# Nanobody variants against AmmeMemoRadiSam system protein A

The target is a bacterial protein, AmmeMemoRadiSam system protein A, and the sequence here may cover just one domain.

Target sequence: MPADRNRTDHQNDAIAGLLVPIARHSIQHGLRSNSPRSIKASDLPLEIRAPGASFVTLKIGERLRGCIGTLEAHQPLGLDVNHNAYKAAFSDPRFPPLNINECGNLNIHISILTAPVPFPAQSEQDLLRQIRPKQDGLYLTYANNRATFLPSVWSIFPDPNRFVNELKIKAGLPADFWSDEIQFQRYTVIDVDAGTL

The site spans helices, strands and loops. On the target, nonpolar V153, I156 and F157 lie alongside the charged helical residues R162, E166 and K170. Target strands contribute F55, C67 to T70, T148 and F149, while loops add L71, D92 and R94.

Starting nanobody: QVQLVESGGGLVQAGGSLRLSCAASGSTSLIFMMGWYRQAPGKQRELVAAIFSSGYLKYGDFVKGRFTISRGNAKNTVYLQMNSLSVEDTAVYYCAALDWGPPDHTDEYWGQGTQVTVSS

A model of the two together, with the target as the first chain:
Amino acid sequence: MPADRNRTDHQNDAIAGLLVPIARHSIQHGLRSNSPRSIKASDLPLEIRAPGASFVTLKIGERLRGCIGTLEAHQPLGLDVNHNAYKAAFSDPRFPPLNINECGNLNIHISILTAPVPFPAQSEQDLLRQIRPKQDGLYLTYANNRATFLPSVWSIFPDPNRFVNELKIKAGLPADFWSDEIQFQRYTVIDVDAGTL
Amino acid sequence: QVQLVESGGGLVQAGGSLRLSCAASGSTSLIFMMGWYRQAPGKQRELVAAIFSSGYLKYGDFVKGRFTISRGNAKNTVYLQMNSLSVEDTAVYYCAALDWGPPDHTDEYWGQGTQVTVSS
């Protein structure tokens, strides 16, 4: 059965259904116990046991209340979400620890980063033709210069040429820089709305 | 954290001018954008003007050359010069800033807003 898209959508739905309770329970546990919830990797469902990178974003209304994330996968996805949810609520240095009185209005969002893949381009014009606004996150590496834009940055720089030029500037390169030695990688983000706590 | 304080709003006759200012304080070293958004009753918040640390300037399409964003000497202050105002420019104007949060997340900061009212 040709299932590239259907399998991916089914896998993403299954993963979302597994991660939502993890994020919610992590925060609920932290409110009661003032400590992270302990989860063994071997107790995770197989679908979320592979290494993965996530962000957990907390908002009250439209205002940011916490956001902690991982760019490079280094632990099972389920543990990463558990950790990031706790830290977004209790250990984000921009905010005090979450208070029980805030919970009724707390909205939880989980972002899952796909593994970056090489993004070959024959020229800058070729790169600009291939890149997908609002979908692609982009890594740039040139010698010791490196930077990334998450897909959300498209809301700031919706034009591909500007997006790439600003990424170069973030990496410490001139806006009009180009070399055949530049390496790009692309990735996407799977967004999961976990709702109110 | 970053705090933003707007000033300069008020009542003005159609065809008139206003200058808004916004001062940023706190941990401002990672700010890569400061700008202005507006929201009229019943409408969505929309970009008016933004100035980026790269030198890039961005204006909403409705501005049509009437408004100019600029940066103060200390770079933690931005101004919005609004000329040729019309009743459609009546809104609450919010100062906004973006910084690069770790790791590579964008963090948004907003002022409390200043009312601009244009009378015919």

Numbering is sequential along each chain, with no antibody scheme. Mutations are in the binder, and target residues are marked as such. Each trial is compared with the parent sequence, the best design so far. All structures and binding effects are computed; none of these nanobodies has been made or assayed.

## Trial 1: K58T

K58T in CDR2 sharply decreases predicted affinity. The lysine hydrogen-bonds to the backbone of target I156, which threonine is probably too short to reach. The variant has no reliable modelled placement and is dropped.

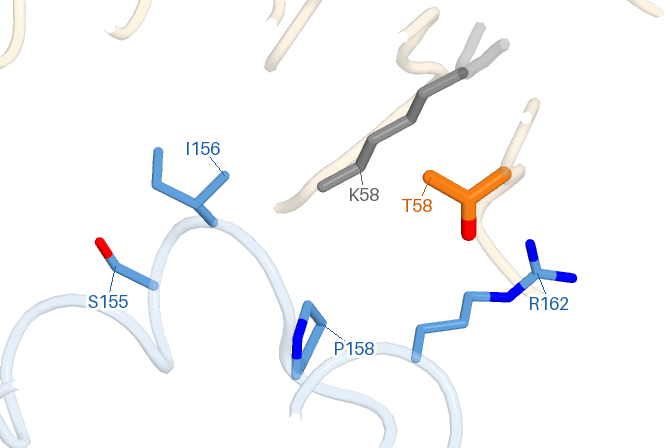
K58T near target I156 and P158, with the old side chain gray, the new one orange and target residues blue. Here and below, any dashes link polar atoms that lie close in one sampled model; the text counts only contacts that most of the models share.

## Trial 2: D104G

With D104G in CDR3, computed binding goes far down. The aspartate lies against target L71 and T148 and forms a salt bridge with target K170. Glycine removes the charge and may loosen the loop, although the resulting complex is too uncertain to confirm this.

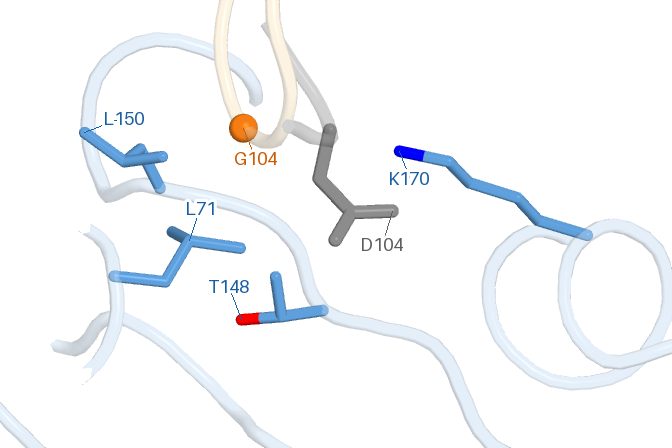
D104G beside target L71, T148 and K170.

## Trial 3: Y56Q

Predicted affinity decreases greatly with Y56Q in CDR2. The tyrosine rests against target F157 and R162, both good partners for an aromatic ring. Flexible, polar glutamine probably cannot replace that surface, and no dependable binding geometry emerges.

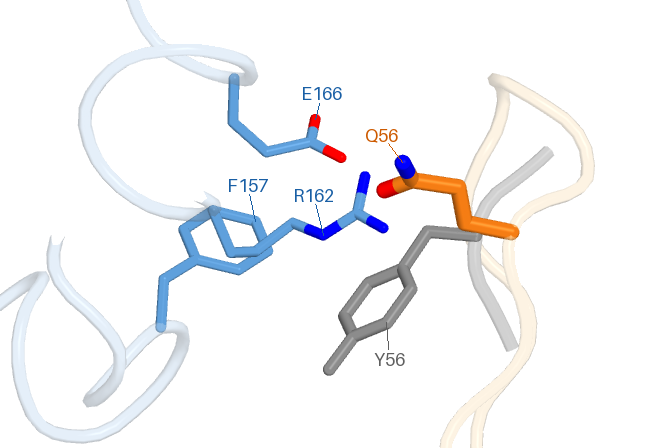
Y56Q overlaid on the parent's pose, near target F157 and R162.

## Trial 4: K58S

K58S sends computed binding steeply down. The binder's position becomes uncertain, as with threonine. A short hydroxyl side chain seems unable to replace lysine's bond to the target I156 backbone, so K58 stays.

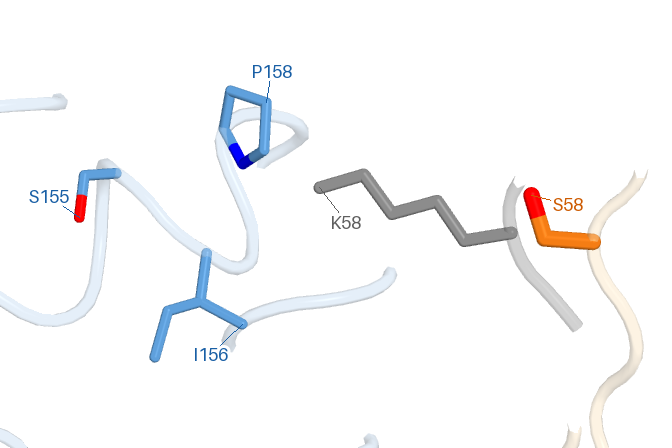
K58S near target S155, I156 and P158.

## Trial 5: P103A

P103A in CDR3 increases predicted affinity and is carried forward. Proline contacts target F55, G69 and L71, and alanine retains only F55 and L71 of these. The contacts do not explain the gain, though removing proline's ring may let the loop settle more comfortably.

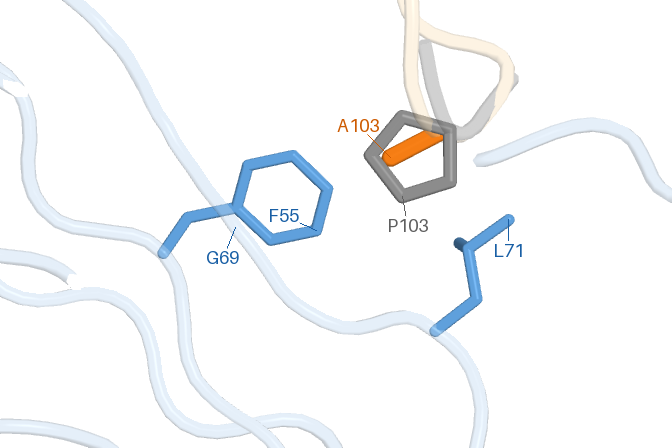
P103A beside target F55, G69 and L71.

## Trial 6: D104I

Computed binding goes down sharply with D104I. Isoleucine keeps the contacts with target L71 and T148 and adds target F55 and L150, but loses the salt bridge to target K170. Extra nonpolar contact apparently cannot make up for that charge pair.

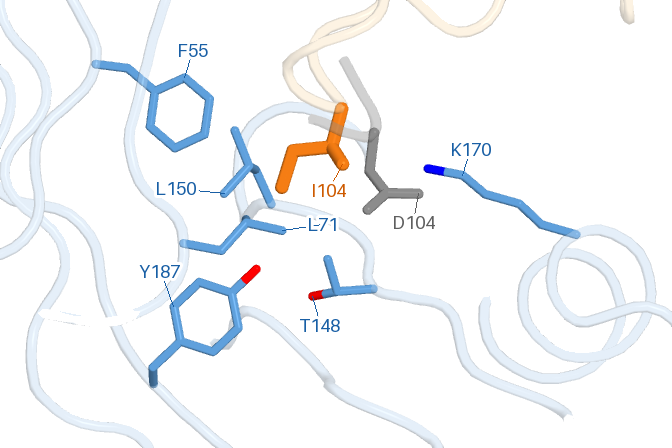
D104I among target F55, L71, T148, L150 and K170.

## Trial 7: A103V

A103V leaves predicted affinity about level. Alanine touches target F55 and L71, whereas valine touches only the former. The added bulk brings no evident benefit, and the parent sequence keeps alanine.

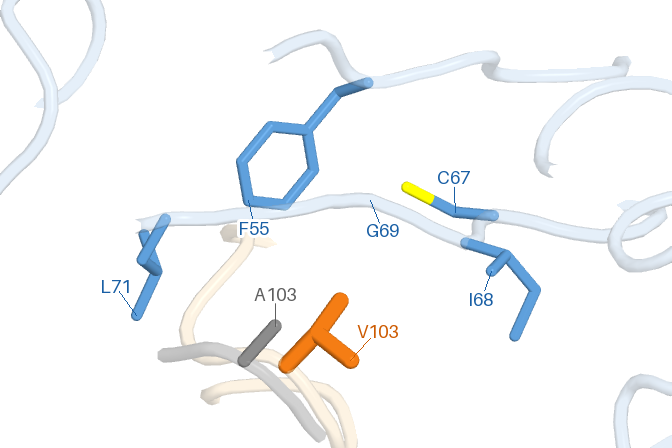
A103V near target F55 and L71.

## Trial 8: Y56H

Y56H causes a large decrease in predicted affinity. The modelled complex is too uncertain to assign new contacts. Histidine is aromatic but smaller and more polar than tyrosine, suggesting that target F157 and R162 favor a broader, more hydrophobic ring.

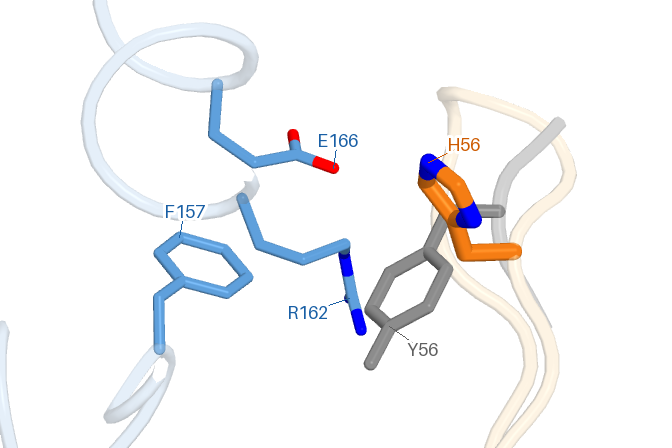
Y56H beside target F157, R162 and E166.

## Trial 9: Y56W

With Y56W, computed binding is essentially unchanged. Tryptophan preserves the packing against target F157 and R162, and binder F32 gains contact with target F157. Another large aromatic thus seems acceptable, but tyrosine stays.

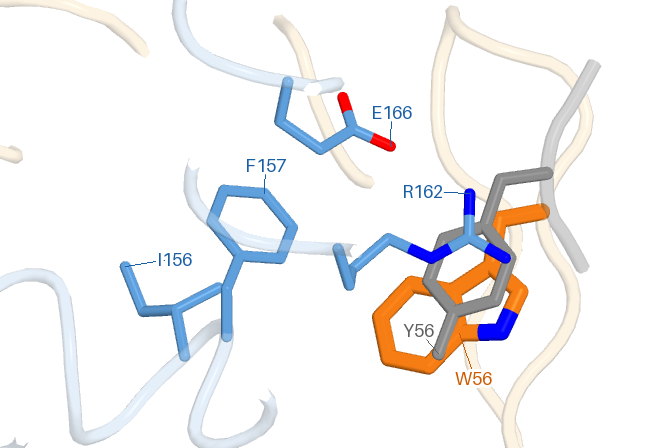
Y56W near target I156, F157 and R162.

## Trial 10: W100E

W100E in CDR3 decreases predicted affinity severely. Tryptophan sits against target F149, V153 and K170. Glutamate could in principle pair with that lysine, but no convincing complex forms in the model, probably because so much nonpolar surface is lost.

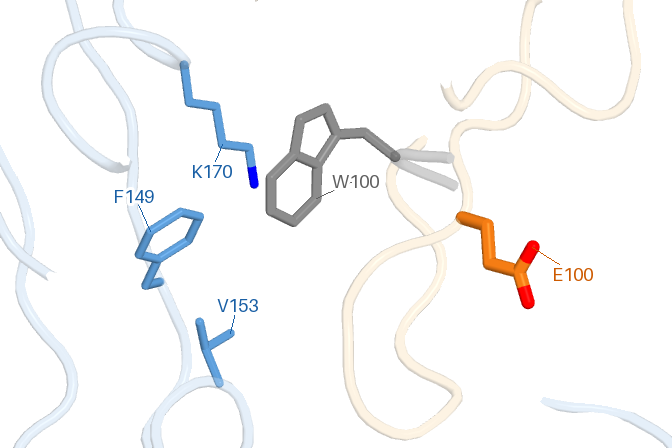
W100E with target F149, V153 and K170.

## Trial 11: H105R

Computed binding goes up with H105R in CDR3, which joins the parent sequence. Histidine only grazes target F55, C67, R94 and L150. Arginine hydrogen-bonds to the target C67 backbone and forms a salt bridge with target D92. These gains appear to outweigh its closeness to the positive charge of target R94.

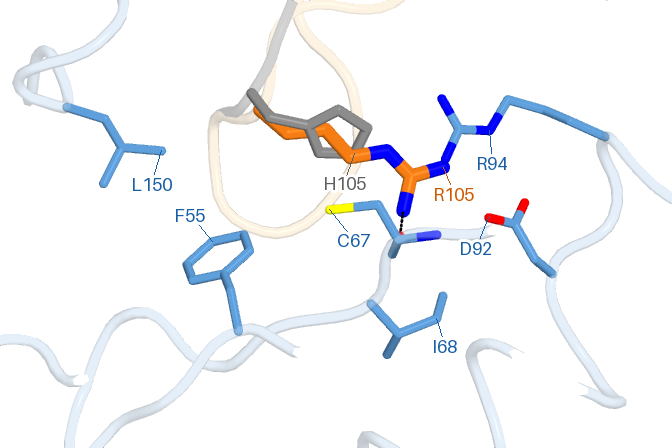
H105R among target C67, D92 and R94.

## Trial 12: W100F

W100F takes computed binding far down. Although phenylalanine is aromatic, the variant cannot be placed with confidence. Spanning target F149, V153 and K170 may take tryptophan's larger double ring, which is retained.

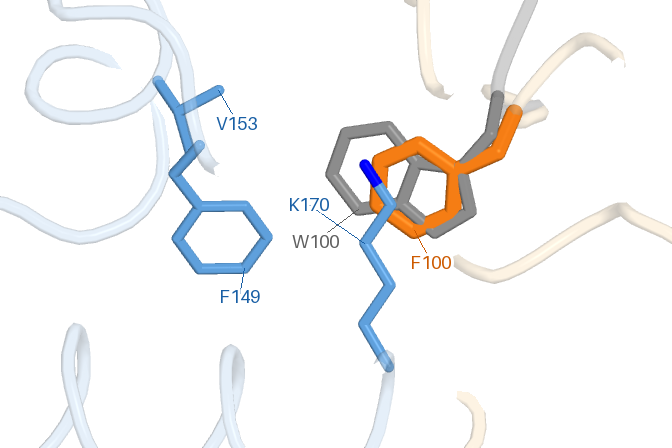
W100F overlaid on the parent's pose, near target F149, V153 and K170.

## Trial 13: R105V

Predicted affinity decreases with R105V. Valine contacts target F55 and removes the like charge near target R94, but gives up the bonds to target C67 and D92. Arginine's long polar reach seems worth more, and it stays.

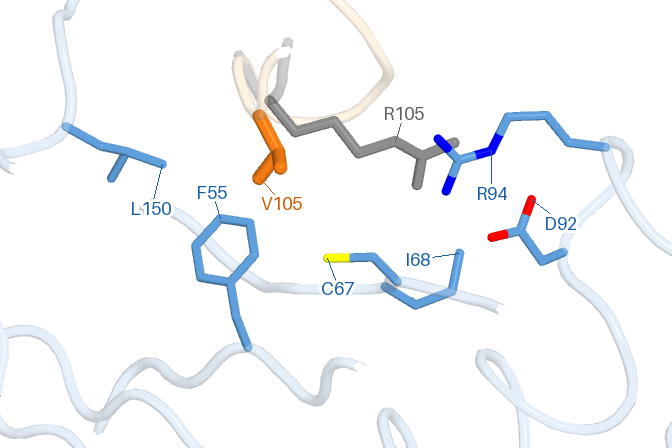
R105V near target F55, C67, D92 and R94.

## Trial 14: T106V

T106V in CDR3 brings an increase in predicted affinity and is kept. Threonine only brushes target V153 and I156, while valine packs against the latter. Replacing a hydroxyl with a methyl likely suits this nonpolar patch. Binder Q1 also gains contact with target R94.

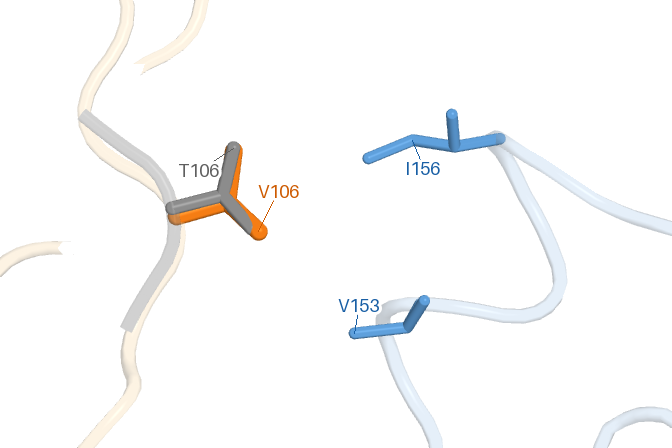
T106V beside target V153 and I156.

## Trial 15: A103N

With A103N, computed binding goes down. Alanine, now against target F55 and T70, gives way to an asparagine that contacts target G69 and L71 and hydrogen-bonds to the glycine's backbone. That bond may not repay the cost of shielding an amide from water.

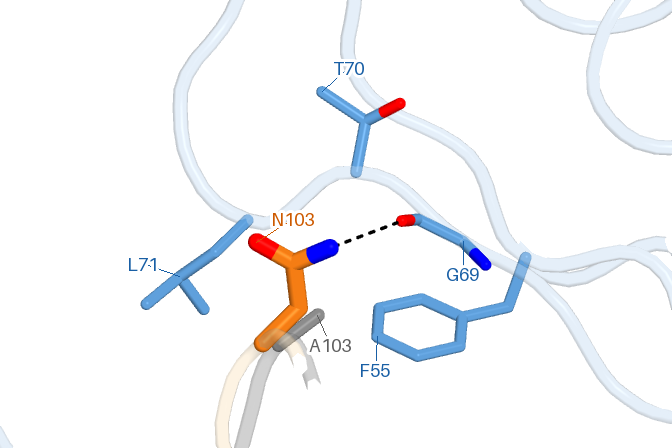
A103N among target F55, G69, T70 and L71.

## Trial 16: D107Y

D107Y in CDR3 greatly decreases predicted affinity. Tyrosine still lies against target R94 but cannot keep aspartate's salt bridge to it. Binder R105 also moves away from that arginine toward target F55 and L150, losing its bond to target C67. Both losses may contribute.

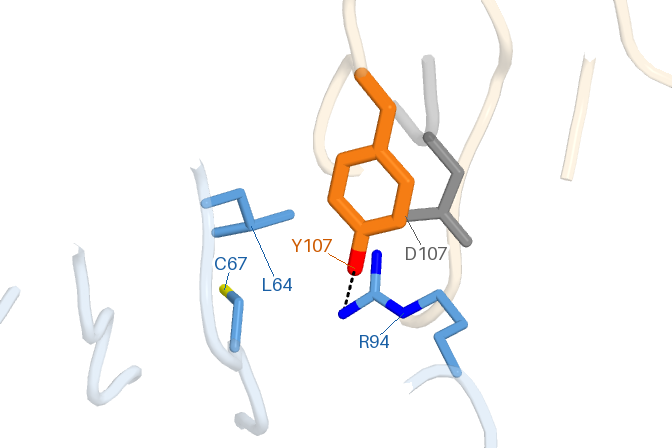
D107Y near target L64, C67 and R94.

## Trial 17: D104F

Computed binding goes steeply down with D104F. Phenylalanine contacts target L71 in place of target T148 and K170. Binder Q1, K58 and A103 lose their respective contacts with target R94, I156 and F55, although binder R105 gains packing on target F55 and C67. As with glycine and isoleucine, the missing salt bridge is a likely cause.

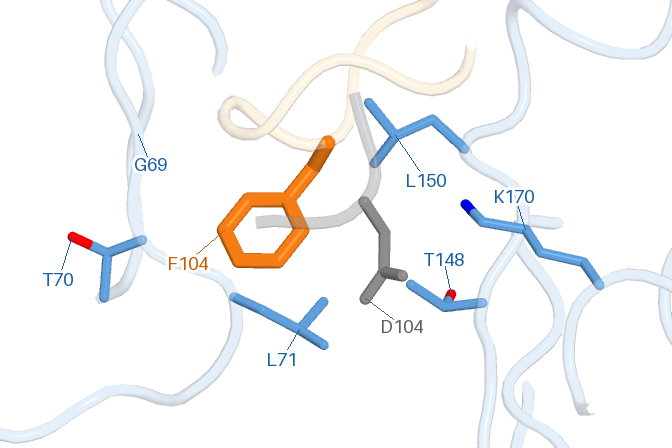
D104F beside target L71, T148 and K170.

## Trial 18: Y56V

Y56V decreases predicted affinity. Valine reaches target R162 but not target F157, which binder F32 now touches, and binder K58 loses its bond to target I156. Lost ring surface is a plausible cause, though the contacts do not explain why valine costs less than glutamine or histidine.

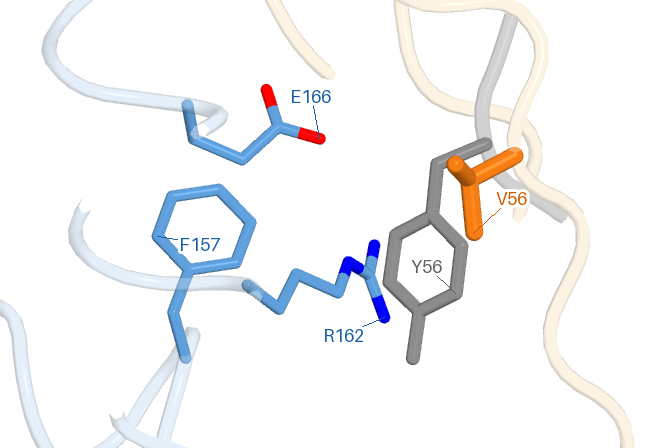
Y56V near target F157, R162 and E166.

## What the target favors

The best design carries P103A/H105R/T106V. Its predicted affinity is far above that of the start, and its interface is modelled with confidence.

Final sequence: QVQLVESGGGLVQAGGSLRLSCAASGSTSLIFMMGWYRQAPGKQRELVAAIFSSGYLKYGDFVKGRFTISRGNAKNTVYLQMNSLSVEDTAVYYCAALDWGPADRVDEYWGQGTQVTVSS

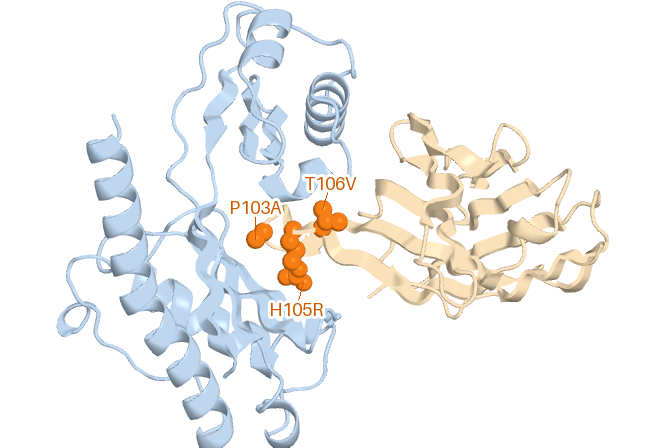
The final complex, with the target pale blue, the binder pale orange and the P103A/H105R/T106V side chains as orange spheres.

The predictions favor large aromatics at two binder positions: W100 against target F149, V153 and K170, and tyrosine or tryptophan at 56 against target F157 and R162. They also favor acidic D104 and D107 opposite target K170 and R94, and long hydrogen-bond donors, K58 and R105, reaching the target backbone at I156 and C67. The salt bridge from R105 to target D92 is absent from the final model, so it is less certain.

Small nonpolar residues suit binder positions 103 (alanine or valine) and 106 (valine). Binder F32, F52 and L98 surround target I156, and binder S54 hydrogen-bonds to target E166, but no trial varies them.

The predictions argue against shrinking the aromatics, shortening K58 or R105, placing asparagine at 103, or trading either aspartate's salt bridge for hydrophobic bulk.